Side-chain swaps in a nanobody against a DUF7683 protein

The starting design is a nanobody modelled against the strands and neighbouring loops of a DUF7683 domain-containing protein from Bacteroidota.

Target sequence: MKIERIISWFDRRDEGLIGEFNIDFIPLDFLKETFRPPIEDPLMYNPYDINIAESEILKKYVDIEFEFDKYIYQIDCFQA

Starting nanobody: EVQLVESGGGVVQPGGSLRLSCAASGFTLGDYDAYWYRQAAGIERELIAAIARDGATGYVDSVKGRFTISRDNSENTMYLQMNSLRAEDTGLYYCATLYRDRSGRRYDYWGQGTLVTVSS

Backbone model:
Amino acid sequence: MKIERIISWFDRRDEGLIGEFNIDFIPLDFLKETFRPPIEDPLMYNPYDINIAESEILKKYVDIEFEFDKYIYQIDCFQA
Amino acid sequence: EVQLVESGGGVVQPGGSLRLSCAASGFTLGDYDAYWYRQAAGIERELIAAIARDGATGYVDSVKGRFTISRDNSENTMYLQMNSLRAEDTGLYYCATLYRDRSGRRYDYWGQGTLVTVSS
């Protein structure tokens, strides 16, 4: 199965999608260590919120300026 | 018509450098997130470098520190500067823009690829 992983972010006021950024260059094992998925989602197919702690860890791979006062950020997974 | 055209590939010795270009026409490149992929023979395409429309970048571990993605909006062109090239960097290099609208519909635009050969 071919999948893509992205960071999605949404306007806090109306929850509208603002942007997406493909992060397939980040290893899944690194994402699993960061987000600690539950046993029923071992491949992180569900969305996971990115908060301040996760954003600091993700700086190893991406230099995104997170604006948590404006946006909600998630790791999402799509089947390509 | 939307087009992406890669150039700058060639044959280079290990340790050498190349700069790849991805020229966009029919749309404004800087309005989209943009990506470099590579494909070695017999292997699936690999995302190696990304630049967001706001300028954020990301790299796969195997190229981090050696490759630099950049964009020049006045030339509507994205670049990949490749330094300290290794034999395993040999492959066909593609640029792409990938966009998903609010309804979830995906729009993919790809170049034709430019070949990089790092001879041992």

Numbering runs sequentially along each chain, without an antibody scheme. The binder's CDR2 and framework cover target Phe21, Phe25 and the stretch from Lys60 to Ile64. CDR1 meets target Phe21 and Asn22, while CDR3 arginines pair with target Glu4 and Glu20. All structures and effects come from comparing predicted interfaces, and none is measured. Each mutant is built on and judged against the working design, the best binder so far.

Q: What does p.Ala56Pro do in CDR2?

A: It is predicted to be deleterious and is dropped. Proline rests against target Asp63 and Ile64 just as alanine does, so the contacts do not explain the loss. Its rigid backbone may suit the loop less well.

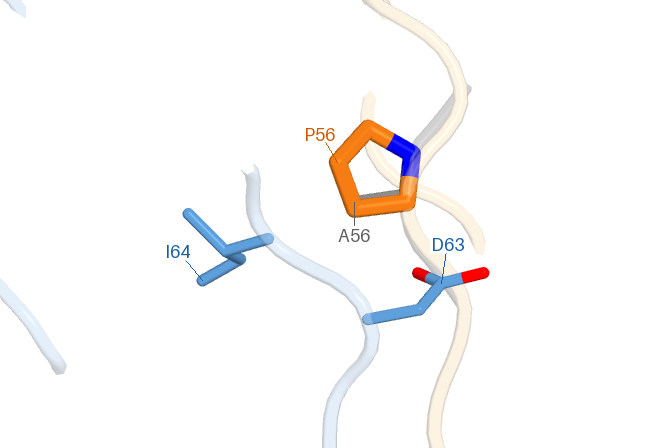
The p.Ala56Pro swap beside target Asp63 and Ile64, with the old side chain gray, the new one orange and target residues blue. Throughout, dashed lines are the polar contacts of just the one model drawn; some don't hold up in repeat predictions, and the text doesn't count them.

Q: How does p.Asp33Asn fare in CDR1?

A: It is predicted to be beneficial and enters the working design. Aspartate lies against target Phe21, whereas asparagine hydrogen-bonds to the backbone of target Glu20. Binder Arg100 also gains a backbone hydrogen bond to Glu20. The amide can donate a hydrogen bond and removes a negative charge near an acidic residue, which may explain the gain.

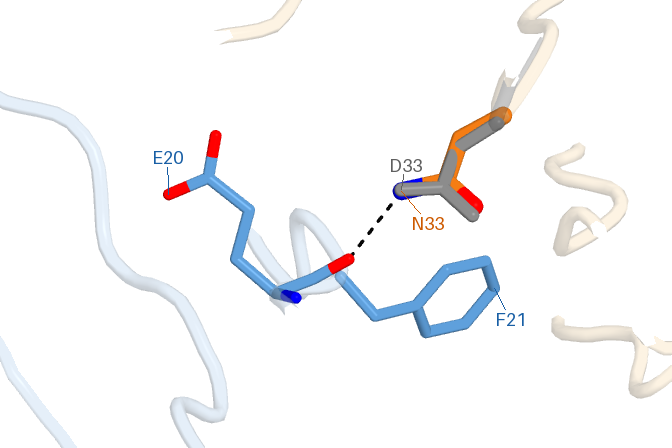
The p.Asp33Asn swap beside target Glu20 and Phe21.

Q: What follows from p.Ile51Tyr in CDR2?

A: The swap is predicted to be neutral, so isoleucine stays. Both residues only graze target Phe21, and the ring adds no contact.

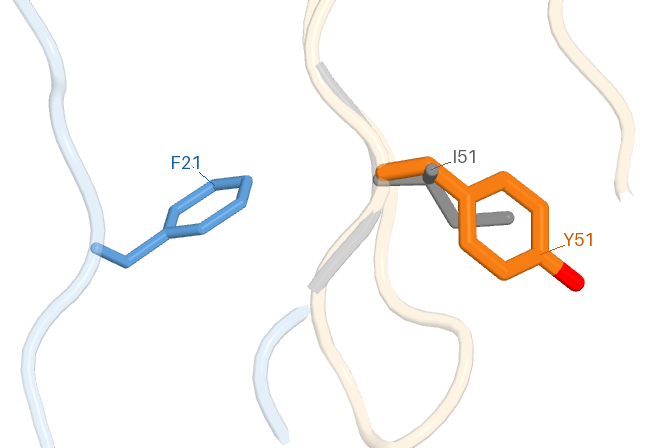
The p.Ile51Tyr swap beside target Phe21.

Q: What about p.Tyr35His + p.Arg106Asn, in CDR1 and CDR3?

A: The pair is predicted to be strongly deleterious and is discarded. In the working design, Tyr35 leans on target Asn22 and hydrogen-bonds to its backbone, while Arg106 forms a salt bridge with target Glu4. Shorter replacements may fail to reach these partners, but the mutant cannot be placed reliably, and neither swap is isolated.

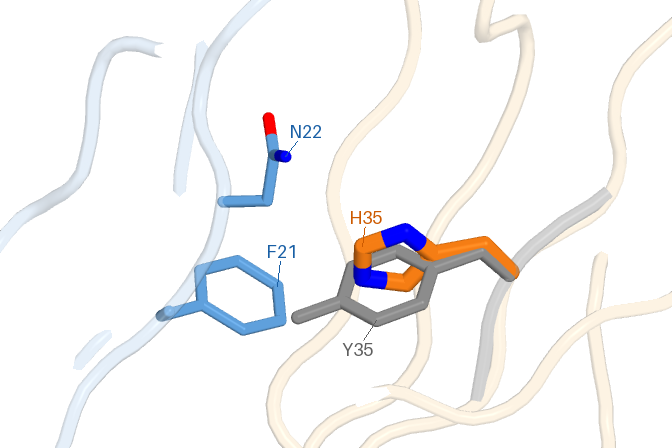
The p.Tyr35His swap laid onto the earlier pose, with target Phe21 and Asn22.

Q: How does p.Ala52Trp in CDR2 compare?

A: It is predicted to be strongly deleterious, and alanine stays. Its methyl group sits against target Phe21, while the tryptophan mutant has no dependable placement. The bulky indole probably lacks room.

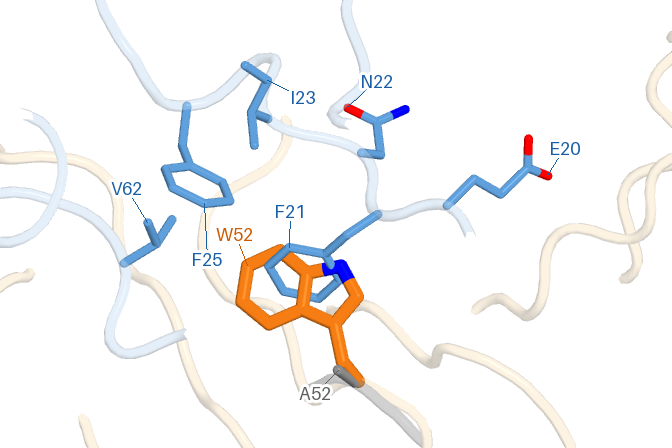
The p.Ala52Trp swap laid onto the earlier pose, near target Phe21, Phe25 and Val62.

Q: What does p.Leu29Phe + p.Arg102Ser do, in CDR1 and CDR3?

A: This pair is predicted to be beneficial, and both swaps carry forward. Position 29 makes no lasting target contact with either side chain. Arg102 by now only brushes target Leu17, and serine has no regular partner. The contacts do not explain the gain, and neither swap can take sole credit.

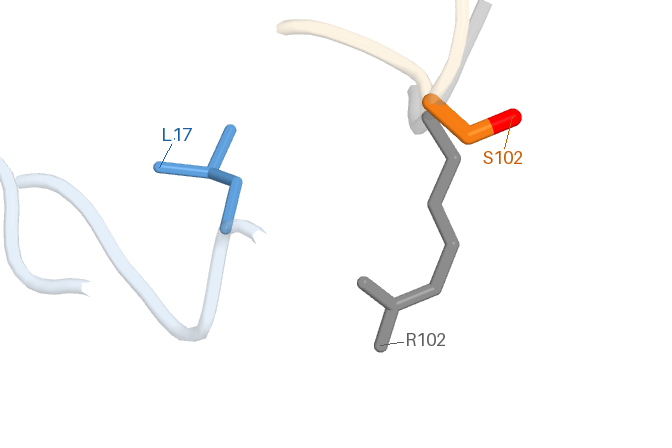
The p.Arg102Ser swap beside target Leu17.

Q: What happens with p.Asn33Tyr in CDR1?

A: Tyrosine is predicted to be strongly deleterious, so Asn33 remains. Asparagine bonds to the backbone of target Glu20, whereas the mutant's binding position is uncertain. A large ring probably cannot reproduce that short-range bond.

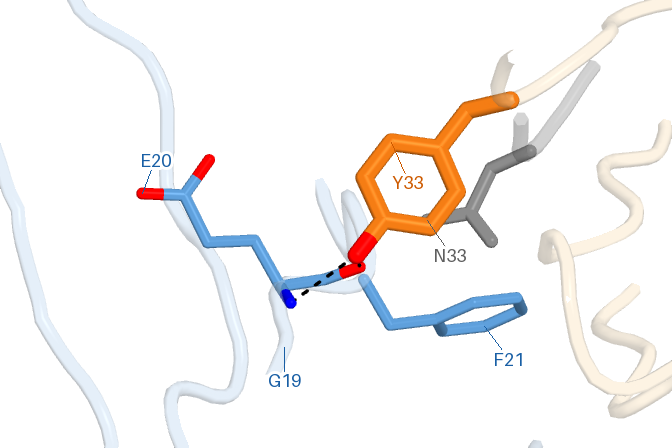
The p.Asn33Tyr swap beside target Gly19, Glu20 and Phe21.

Q: How does p.Arg100Ala fare in CDR3?

A: It is predicted to be strongly deleterious and is set aside. Arg100 lies against target Phe78 and bonds through its backbone to target Glu20. The mutant docks differently, with Ala100 against target Trp9 and its backbone bonded to those of target Asp63 and Glu65. The long side chain may help hold the original arrangement.

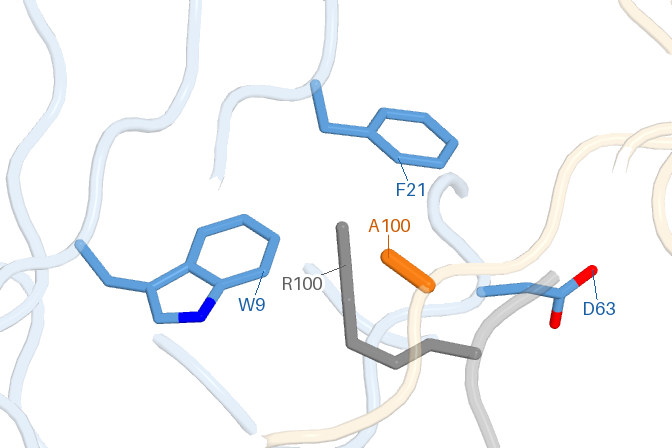
The p.Arg100Ala swap, with the old binder laid onto the new pose, near target Trp9, Phe21 and Asp63.

Q: What is the effect of p.Asp54Asn in CDR2?

A: The change is predicted to be deleterious, and aspartate stays. Neither residue touches the target consistently, so direct contacts offer no explanation.

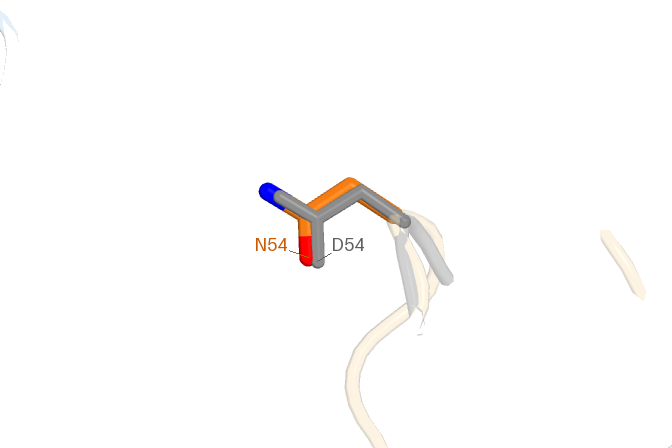
The p.Asp54Asn swap, with no target residue close enough to draw.

Q: What does p.Asn33Asp do in CDR1?

A: This reversal is predicted to be strongly deleterious and is not kept. The hydrogen bond to the backbone of target Glu20 gives way to the earlier contact with Phe21. Since the two side chains are similar in size, the preference probably reflects hydrogen bonding or charge.

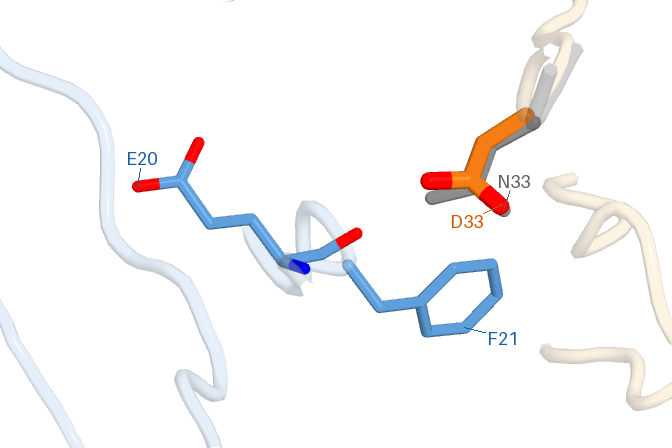
The p.Asn33Asp swap beside target Glu20 and Phe21.

Q: How about p.Asp31Ser + p.Asp54Val, in CDR1 and CDR2?

A: Together they are predicted to be strongly deleterious, so both aspartates remain. Neither position holds a persistent target contact before or after, leaving the loss unexplained. Both mutants lacking Asp54 lose ground, though its share here is unknown.

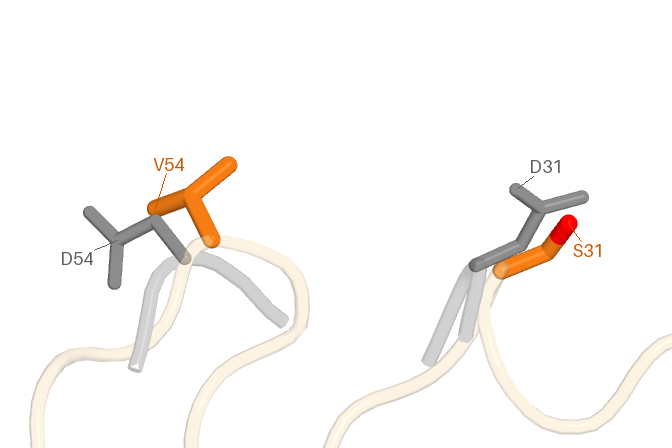
The p.Asp31Ser + p.Asp54Val swaps, with no target residue close enough to draw.

Q: What comes of p.Asn33Asp + p.Leu98Ile, in CDR1 and CDR3?

A: The mutant is predicted to be strongly deleterious and is dropped. Position 33 again trades its bond to target Glu20 for contact with Phe21. Leu98 skims target Glu4, Glu20 and Asn22, isoleucine skims only Glu4, and binder Arg106 gains packing against Glu4. Given its effect alone, Asp33 could account for the loss.

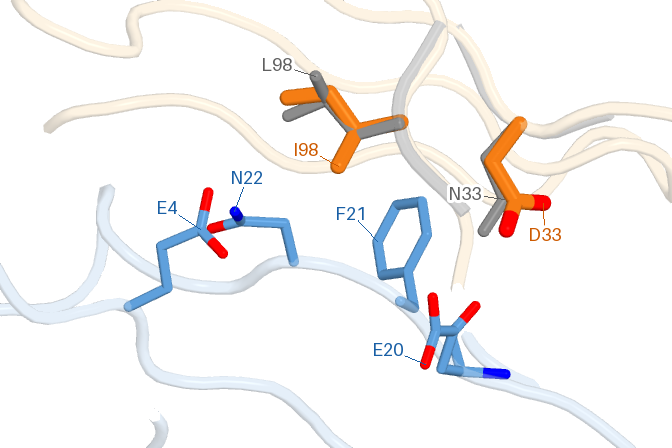
The p.Asn33Asp + p.Leu98Ile swaps near target Glu4, Glu20, Phe21 and Asn22.

Q: How does p.Ile51Trp + p.Arg106His fare, in CDR2 and CDR3?

A: It is predicted to be strongly deleterious, and neither swap is kept. Position 51 still only grazes target Phe21, while histidine loses arginine's salt bridge to target Glu4. Being shorter and mostly uncharged, histidine is the likelier cause, but it is not tested alone.

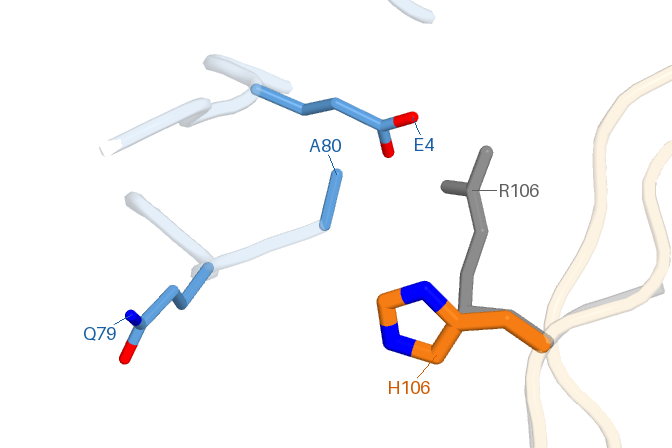
The p.Arg106His swap near target Glu4, Gln79 and Ala80.

Q: What about p.Ala52Trp + p.Tyr99His, in CDR2 and CDR3?

A: This combination is predicted to be strongly deleterious and is discarded. Beforehand, Ala52 rests on target Phe21 and Tyr99 lightly touches target Glu20. Afterwards, no reliable complex emerges. Trp52 does this by itself, so the histidine's effect cannot be read.

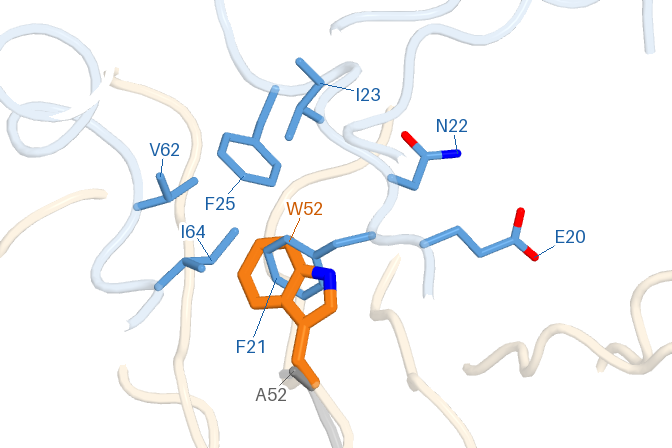
The p.Ala52Trp swap laid onto the earlier pose, near target Phe21, Phe25 and Ile64.

Q: What does p.Leu98Ser do in CDR3?

A: Serine is predicted to be beneficial and joins the working design. Leucine's glancing contacts with target Glu4, Glu20 and Asn22 disappear, and binder Arg100 loses its backbone bond to Glu20 and its contact with target Phe78. These losses do not explain the gain, though a small polar residue may sit more comfortably beside this polar patch.

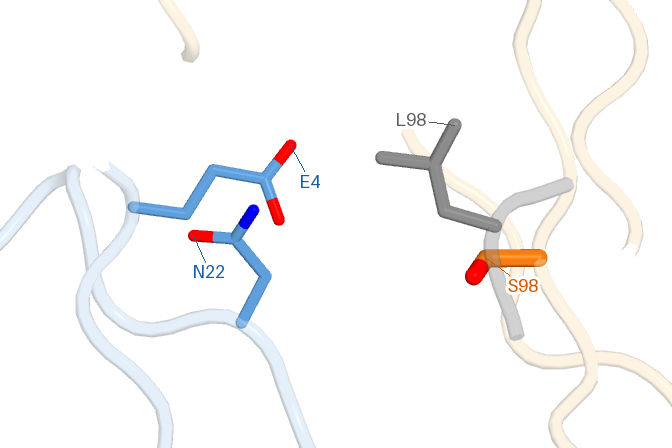
The p.Leu98Ser swap near target Glu4 and Asn22.

Q: What follows from p.Tyr35Phe + p.Arg106His, in CDR1 and CDR3?

A: The pair is predicted to be strongly deleterious and is not adopted. Phenylalanine lacks the hydroxyl that bonds to the backbone of target Asn22, and histidine is a poor salt-bridge partner for target Glu4. Either could matter, but the mutant has no trustworthy placement to inspect.

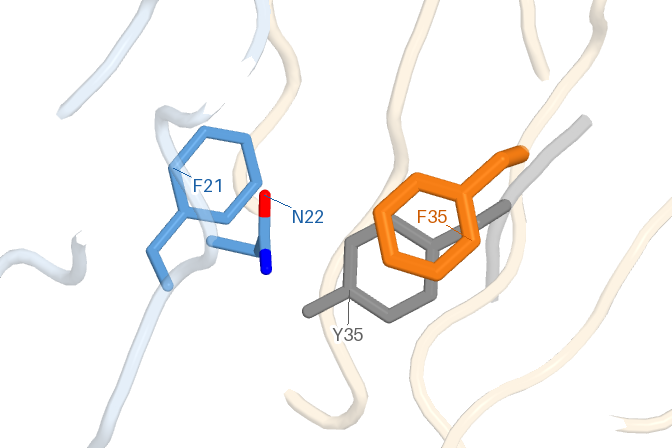
The p.Tyr35Phe swap beside target Phe21 and Asn22.

The best design overall is p.Leu29Phe + p.Asp33Asn + p.Leu98Ser + p.Arg102Ser. This set is predicted to be strongly beneficial relative to the start, and its interface is modelled with confidence.

Final nanobody: EVQLVESGGGVVQPGGSLRLSCAASGFTFGDYNAYWYRQAAGIERELIAAIARDGATGYVDSVKGRFTISRDNSENTMYLQMNSLRAEDTGLYYCATSYRDSSGRRYDYWGQGTLVTVSS

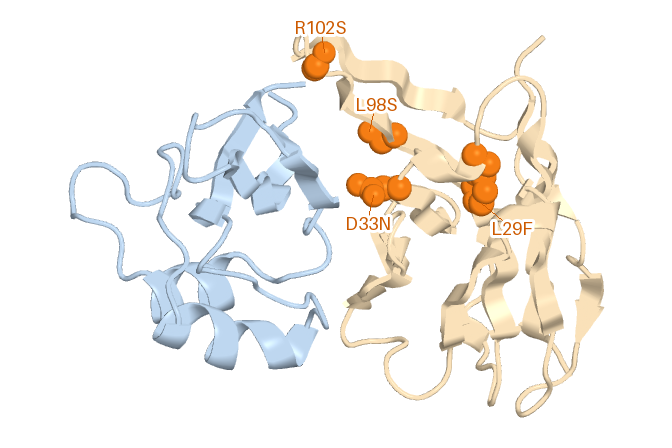
The final complex, with the target pale blue, the binder pale orange and side chains that differ from the start as orange spheres.

Against this target, the predictions favor hydrogen-bond donors facing the strand backbone: binder Asn33 for target Glu20 and probably Tyr35 for target Asn22. They also favor long, positive side chains, with binder Arg100 and Arg106 forming salt bridges to target Glu20 and Glu4 in the final model. The evidence for Tyr35 and Arg106 comes only from paired swaps.

Alanine is preferred to tryptophan at binder position 52, against target Phe21, and to proline at 56, against target Ile64. Binder Leu47, Ala50 and Val60 cover target Phe25, while Thr57, Asp61 and Lys64 hydrogen-bond to target Asp63, Tyr61 and Lys60 respectively, although no swap tests them. Ser98 is favored, as are Phe29 and Ser102 together. The predictions argue against aspartate or tyrosine at 33, shortening either salt-bridging arginine, and replacing Asp54, even though it has no regular target partner.